# Nanobody substitutions against an AraC-type DNA-binding protein

The target is an AraC-type DNA-binding protein from Pedobacter, or possibly one domain of it.

Target sequence: MKTEELWFKKPRLNQAGKADLENFMQENFRLNLEVKELALLTGRSLATFKRDFEKTFRTSPKRWIQQRRLEEAFIMIKEQGKRPSEVYDELGFESFSHFSFSFKQYFGTNPSNIQSSRFIPVMLNQNK

Starting nanobody, numbered sequentially along the chain like the target: QVQLQESGGGTVQPGGSLKLSCSAAPEISGSINGMGWFRQAPGQEREFVAGIQWFSGITYYADSVKGRFTISRDNAMNAVYLQMNSVKAEDTAVYYCAAGLRPVAGLREEDYDYWGQGTQVTVSS

Structure prediction before any mutation:
């Protein structure tokens, strides 16, 4: 039912009927799609998708999506001045708690600290 | 035992071009979330040149190289490249590849966990 919805960006297919994984994933990482659905949308079986994904990205689809969303959150908070409470839902995180925990695991600090840290001297933080 | 391997260094004339490469060893490739280039001229502190976030591909440059140098990545090869164009005498330095376990916007040496041995770039007229 969801494999041909207009909510995803339609991929360009190569000669083998497969979408370019980098372009597809960069355009669609915000969508809450199962890995099987991602495979289908790129013209691949699940097994082929996982294999091609590992070759292309050297990581799993779930890890890639989470890391990519966290990197986007960093940009939105630090560069665009958005509040963490505005960002997590737009990026497809199910809850702020999960987002905040994952962000801290990935970046080593809470999302709110990134927003304030652009004006905090490094020397003050290192004395702790 | 080399975890990051630089290549491509050498002598280049002012205004010329050079491309540096850095490959990450397989045993660390799954842990890397950011890579960058630093350089150190004789008698100077090591300084940031360029960095790239591993998943988004967002790049960062020191002001002194903006518009002249381009960093890029190849996730499948676990590699990062530095294309140096319009080189100047002040670009003469040992260039170090660095990789981090976190994908910080890595201007600081302390944000990086792995370092290469360095490759010499000499700009001579």
């Amino acid at each position: 039912m969801k494999t041909e919805e207009l909510w995803f960006k339609k991929p360009r297919l190569n000669q083998a009927g497969k979408a370019d994984l980098e372009n597809f994933m960069q355009e669609n990482f915000r969508l809450n799609l199962e890995v099987k659905e991602l495979a289908l949308l790129t013209g691949r079986s699940l097994a082929t998708f996982k294999r091609d994904f590992e070759k292309t990205f050297r990581t799993s689809p779930k890890r890639w999506i989470q890391q990519r969303r966290l990197e986007e959150a960093f940009i939105m908070i630090k560069e665009q001045g958005k509040r963490p409470s505005e960002v997590y839902d737009e990026l497809g995180f199910e809850s702020f708690s999960h987002f905040s925990f994952s962000f801290k695991q990935y970046f080593g600090t809470n999302p709110s600290n990134i927003q304030s840290s652009r004006f905090i001297p490094v020397m003050l933080n290192q004395n702790k | 035992q080399v975890q990051l391997q630089e290549s491509g260094g050498g002598t280049v004339q002012p205004g010329g071009s050079l491309k540096l490469s850095c490959s990450a060893a397989p045993e660390i490739s799954g842990s890397i979330n950011g890579m960058g280039w630093f350089r150190q001229a004789p008698g100077q502190e090591r300084e940031f040149v360029a960095g790239i976030q591993w998943f988004s591909g967002i790049t960062y440059y020191a002001d002194s190289v903006k518009g002249r140098f381009t960093i890029s990545r190849d996730n499948a090869m676990n590699a990062v490249y530095l294309q140096m164009n319009s080189v100047k005498a002040e670009d003469t330095a040992v260039y170090y590849c660095a990789a981090g376990l976190r994908p910080v916007a890595g201007l600081r040496e302390e944000d990086y966990d792995y370092w290469g041995q360095g490759t010499q770039v000499t700009v001579s007229s």

All structures and binding outcomes here are computer predictions, with nothing measured in the laboratory.

## The CDR2 and CDR3 loops

What happens when the binder's CDR3 takes R102V/E110Y?

The pair comes out behind the starting design in the prediction. It trades two charged side chains for more hydrophobic ones, but the nanobody cannot be placed reliably on the target before or after, so no contact explains the loss.

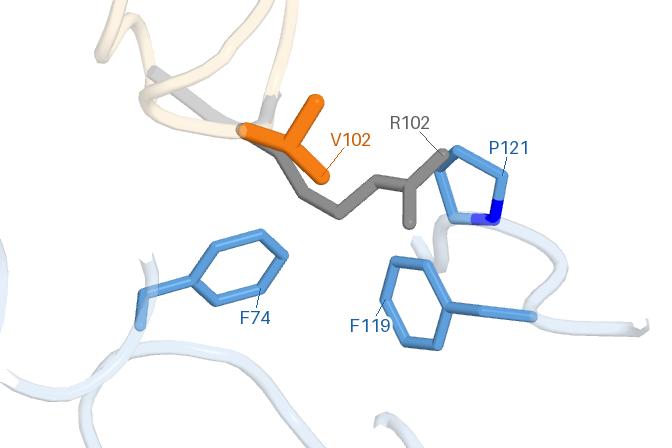
R102V near target Phe74, Phe119 and Pro121, with the old binder overlaid on the new pose, the old side chain gray, the new one orange and target residues blue. Only one of the repeated predictions is pictured each time, with dashes for its possible hydrogen bonds; only those that persist from model to model count as bonds in the text.

How does S56W fare in CDR2?

This substitution is predicted to be damaging relative to the start. A small polar serine becomes a bulky tryptophan, and the binding position remains too uncertain to say what the ring meets.

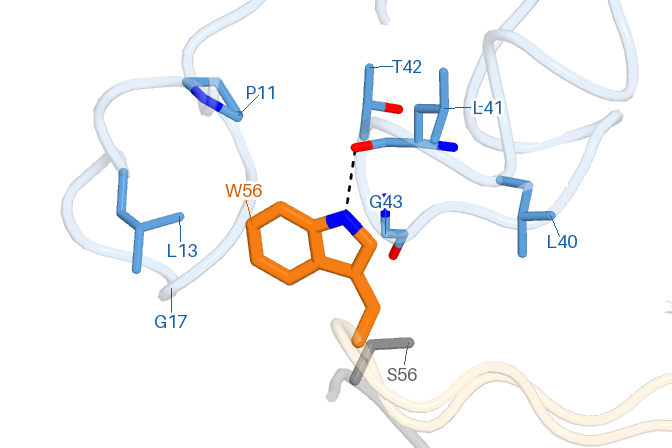
S56W with target Pro11, Leu13, Leu40 and Leu41, the old binder overlaid on the new pose.

What does Q53R/L101K do?

It also falls behind the start in the prediction. Positive charge enters both CDR2 and CDR3, but neither design has a dependable pose, and the effects of the two substitutions cannot be separated.

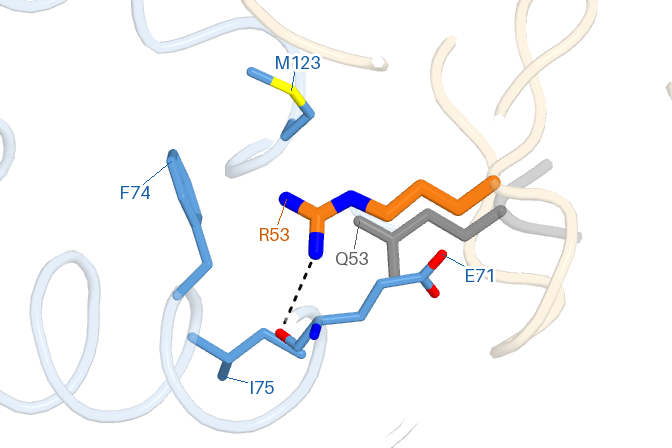
Q53R with target Glu71, Phe74, Ile75 and Met123.

What is the effect of replacing two CDR3 arginines with R102L/R108T?

The pair is predicted to be tolerated, about level with the start. Losing two positive charges leaves the pose unresolved, and the starting sequence remains the best design so far.

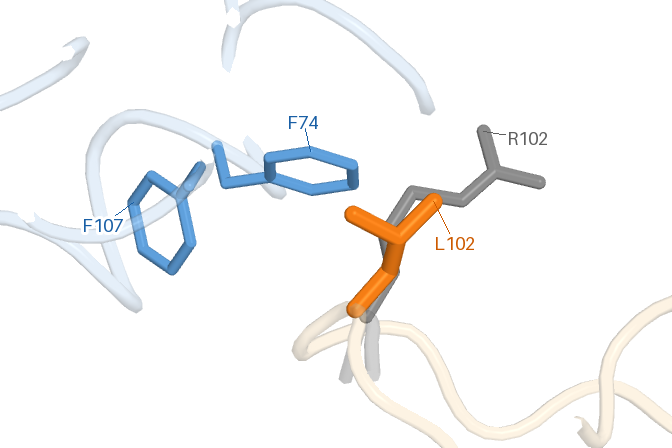
R102L with target Phe74 and Phe107, the old binder overlaid on the new pose.

Does the hydroxyl removed by Y60F matter?

The prediction is essentially unchanged from the start. Where the CDR2 tyrosine had no trustworthy placement, binder Phe60 lies against target Leu124. That is a reasonable hydrophobic pairing, but it brings no clear gain and is not carried forward.

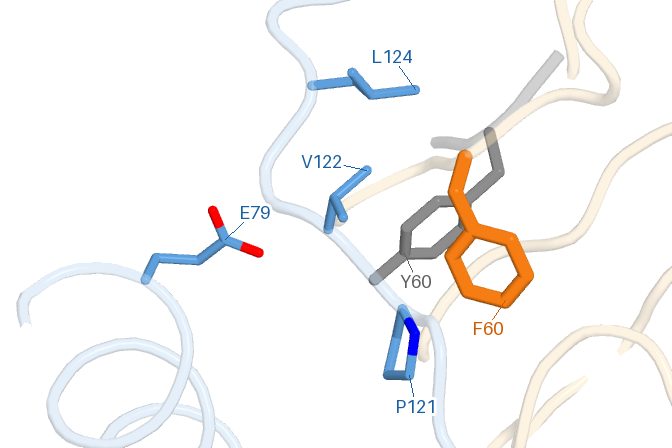
Y60F with target Glu79, Pro121, Val122 and Leu124.

What comes of the larger side chains in F55W/A105L?

Together they are predicted to be damaging compared with the start. The added hydrophobic bulk in CDR2 and CDR3 yields no settled pose, so neither substitution can be singled out as the cause.

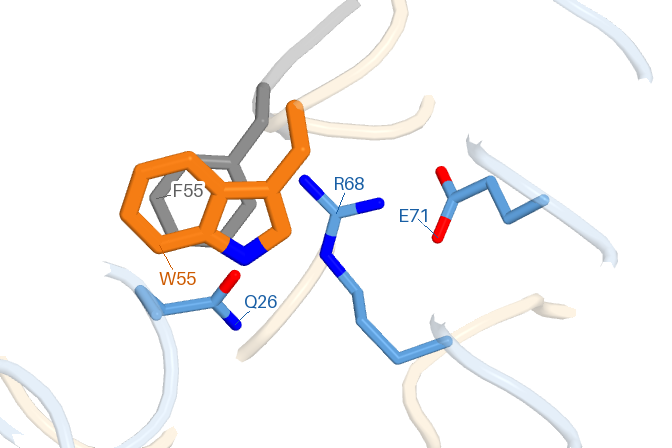
F55W with target Gln26, Arg68 and Glu71, the old binder overlaid on the new pose.

How does R102S compare on its own?

It is predicted to be tolerated and is not kept. The pose stays uncertain, though the result suggests that the starting design depends little on the length or charge of this CDR3 arginine.

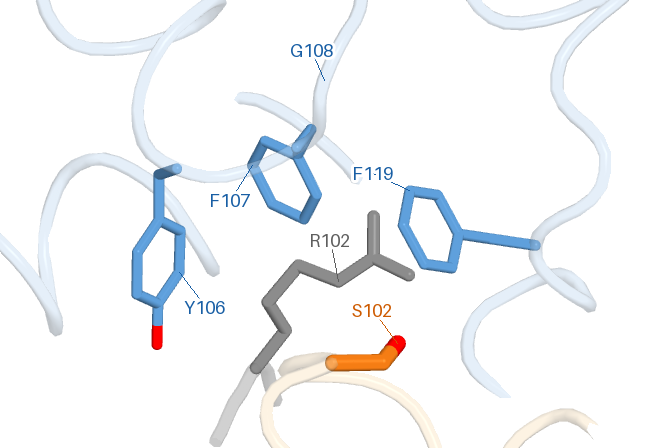
R102S with target Tyr106, Phe107, Gly108 and Phe119.

What about S56K?

Lysine comes out behind the original serine in the prediction, with no reliable contacts to interpret. Two chemically different replacements have now lost ground at this CDR2 position, which may mean that size is their shared problem.

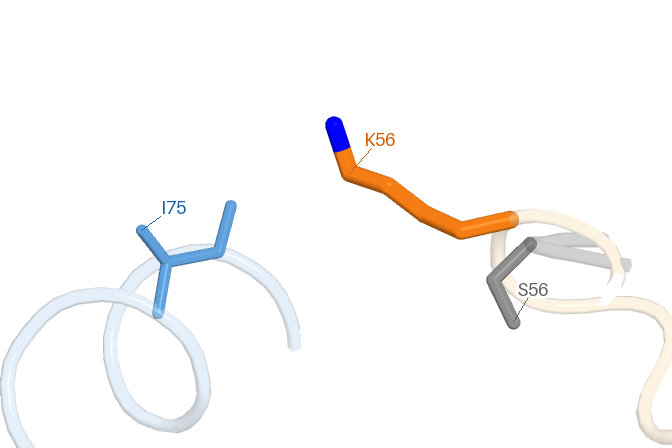
S56K with target Ile75, the old binder overlaid on the new pose.

## CDR2 and the target's helical surface

Where does I58Y/D111E leave the design?

It comes out ahead of the start in the prediction and becomes the best design so far. The earlier pose was uncertain, but binder Tyr58 in CDR2 now packs against target Phe74, Ile75 and Glu79 and forms a hydrogen bond with Glu79. Tyrosine suits such a patch, offering a ring to the hydrophobic residues and a hydroxyl to the acid.

Binder Glu111 in CDR3 makes no lasting contact with the target. Tyr58 is therefore the more visible contributor, but neither substitution is tested alone, and both are carried forward.

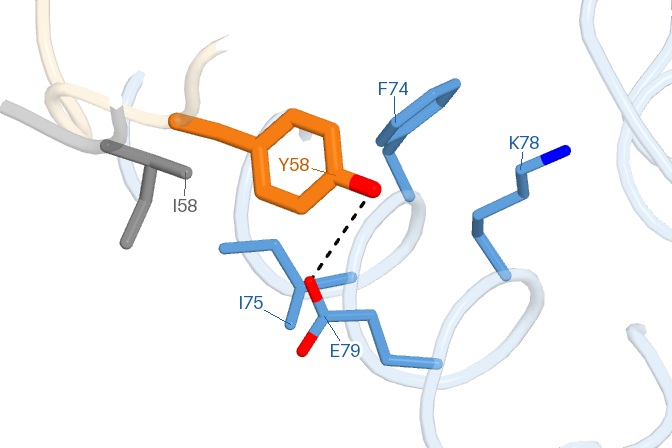
I58Y with target Phe74, Ile75, Lys78 and Glu79.

What does Q53M do in this new background?

It is predicted to be advantageous and joins the best design so far. Binder Gln53 packed against target Glu71, while Met53 keeps that contact and also reaches target Phe74 and Phe107. A flexible, nonpolar thioether probably suits these aromatic rings better than a polar amide does.

Other loops gain contacts too. Binder Asn33 in CDR1 forms a hydrogen bond with target Arg63, and binder Val104 in CDR3 settles against target Phe107.

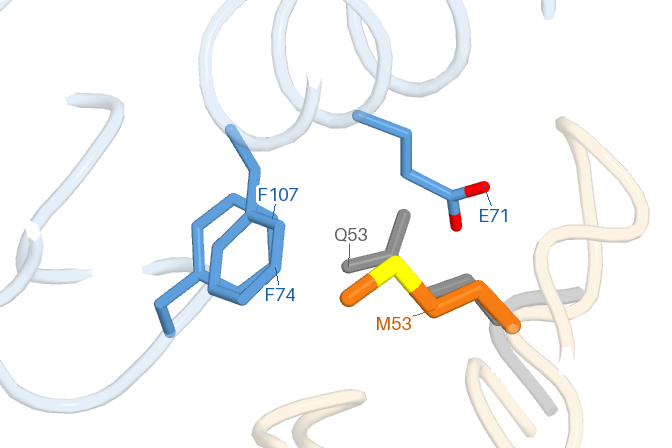
Q53M with target Glu71, Phe74 and Phe107.

How does S56W fare when added to Q53M/I58Y/D111E?

It is predicted to be severely damaging and is discarded. In the best design so far, binder Ser56 nestles against target Arg68 and Glu71, hydrogen bonding to Glu71 through both backbone and side chain. With tryptophan there, the nanobody no longer has a reliable pose.

The likely reason is that the loop approaches the target too closely for a large side chain, and the serine hydroxyl is lost as well. This reading fits the earlier rounds with tryptophan and lysine.

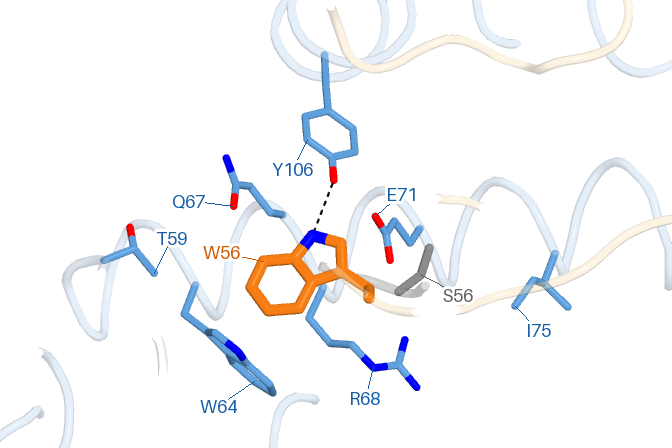
S56W with target Trp64, Gln67, Arg68, Glu71 and Ile75.

What changes with Y58L?

The substitution is predicted to be tolerated, roughly matching the best design so far, and Tyr58 stays. Binder Leu58 still packs against target Phe74 and Ile75 but gives up the packing and hydrogen bond with Glu79. The pose moves, and binder Val104 loses touch with target Phe107.

Since these losses cost so little, hydrophobic contact with Phe74 and Ile75 seems to matter more here than the bond to Glu79.

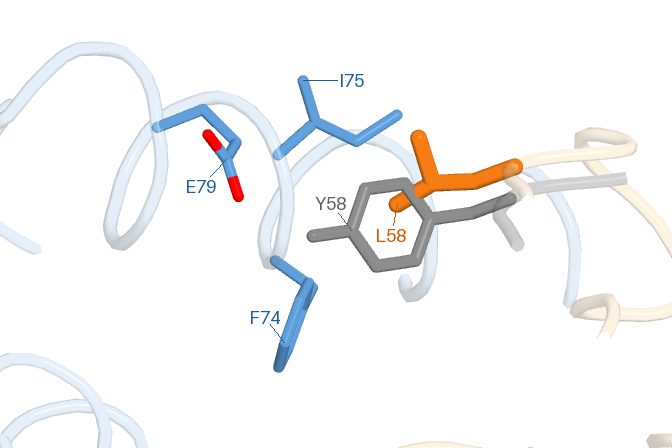
Y58L with target Phe74, Ile75 and Glu79.

## CDR1 and the target's arginines

What does a side chain at position 30 do, as in G30L?

The prediction stays about level with the best design so far, so the substitution is left out. Binder Gly30 only grazes target Arg58 and Arg63. Leu30 makes a backbone hydrogen bond to Arg63, while the contact between binder Val104 and target Phe107 disappears. The gain and loss may offset each other, and the leucine side chain finds no steady packing partner.

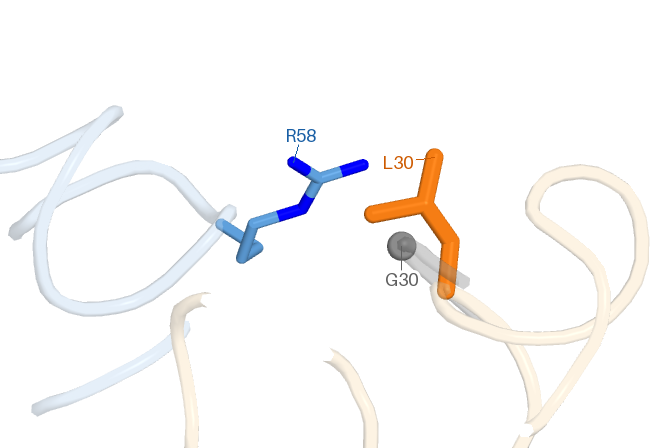
G30L with target Arg58.

## CDR2 around target Glu71

What happens when F55Q swaps a ring for an amide?

Glutamine comes out ahead in the prediction and enters the best design so far. Binder Phe55 packed against target Trp64, Gln67, Arg68 and Glu71, with backbone hydrogen bonds to Gln26 and Glu71. Gln55 keeps those backbone bonds and the packing against Arg68 and Glu71, and it now hydrogen bonds with Trp64 and Gln67.

The pose shifts and binder Asn33 loses its bond to target Arg63, yet the design still gains. This largely polar site probably favors an amide, which can both donate and accept hydrogen bonds, over a ring. The earlier loss with F55W/A105L is consistent with that idea, though it does not isolate position 55.

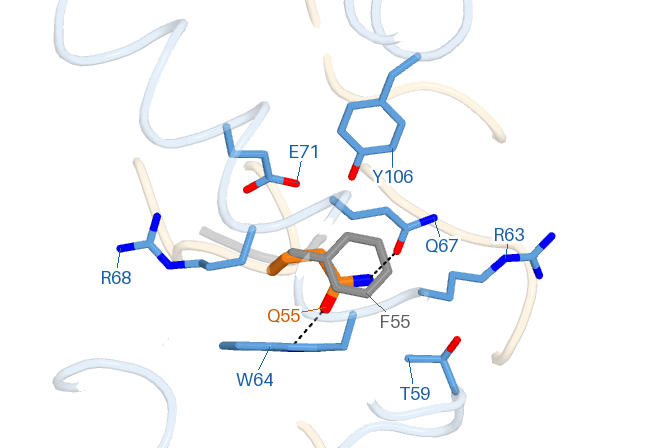
F55Q with target Trp64, Gln67, Arg68 and Glu71.

How does the aromatic side chain of M53Y compare with methionine?

It falls far behind the best design so far in the prediction, and Met53 is retained. Binder Tyr53 touches the same target residues, Glu71, Phe74 and Phe107. The pose shifts, and binder Leu107 in CDR3 gains a contact with target Pro121.

These contacts do not explain so large a loss. One possibility is that a rigid ring cannot fit the space as flexible methionine does, forcing the nanobody into a less favorable orientation.

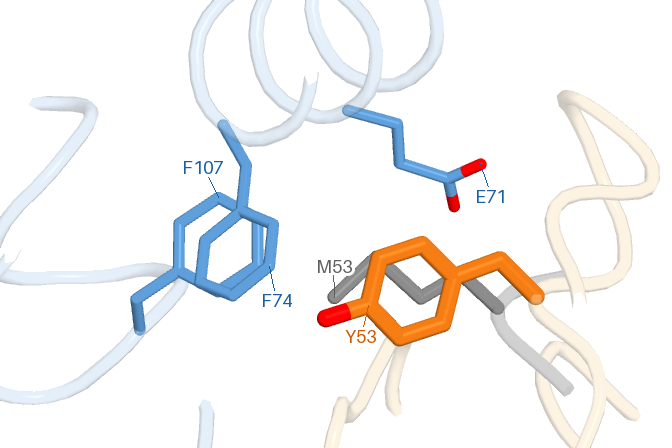
M53Y with target Glu71, Phe74 and Phe107.

## The interface as a whole

The best design overall carries Q53M/F55Q/I58Y/D111E. It comes out far ahead of the start in the prediction, with moderate confidence in its modelled interface.

Final sequence: QVQLQESGGGTVQPGGSLKLSCSAAPEISGSINGMGWFRQAPGQEREFVAGIMWQSGYTYYADSVKGRFTISRDNAMNAVYLQMNSVKAEDTAVYYCAAGLRPVAGLREEEYDYWGQGTQVTVSS

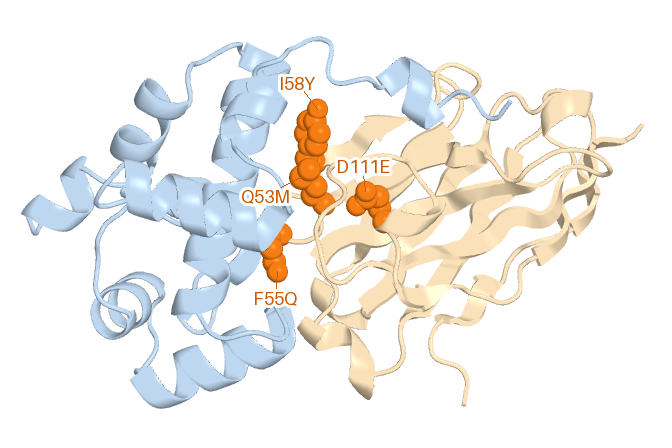
The whole final complex, with the target pale blue, the binder pale orange and the side chains that differ from the start as orange spheres.

What does this target want from a binder?

The predictions favor a CDR2 fitted closely to the helical surface around target Glu71. Binder position 53 does best with flexible, nonpolar methionine against target Phe74 and Phe107. Position 55 favors glutamine, which hydrogen bonds with target Trp64 and Gln67, and position 56 favors the small serine that bonds to Glu71. Position 58 accepts tyrosine or leucine over target Phe74 and Ile75, with the bond to Glu79 apparently optional.

Unchanged binder residues surround this core in the model. Asn33 packs against target Tyr106, while in CDR3, Arg102 meets target Gly108, Pro103 meets target Tyr106 and Phe107, and Leu107 meets target Leu124. In the framework, Arg73 forms a salt bridge and Asn75 a hydrogen bond with target Glu22, and Ala76 and Asn78 contact target Arg58. Of these supporting positions only 102 is varied, so their preferences remain largely open.

The predictions argue most strongly against tryptophan at binder position 56 and tyrosine at 53, and also against lysine at 56. Overall, they favor matching each side chain's size and polarity to its own patch of the target over simply adding hydrophobic bulk.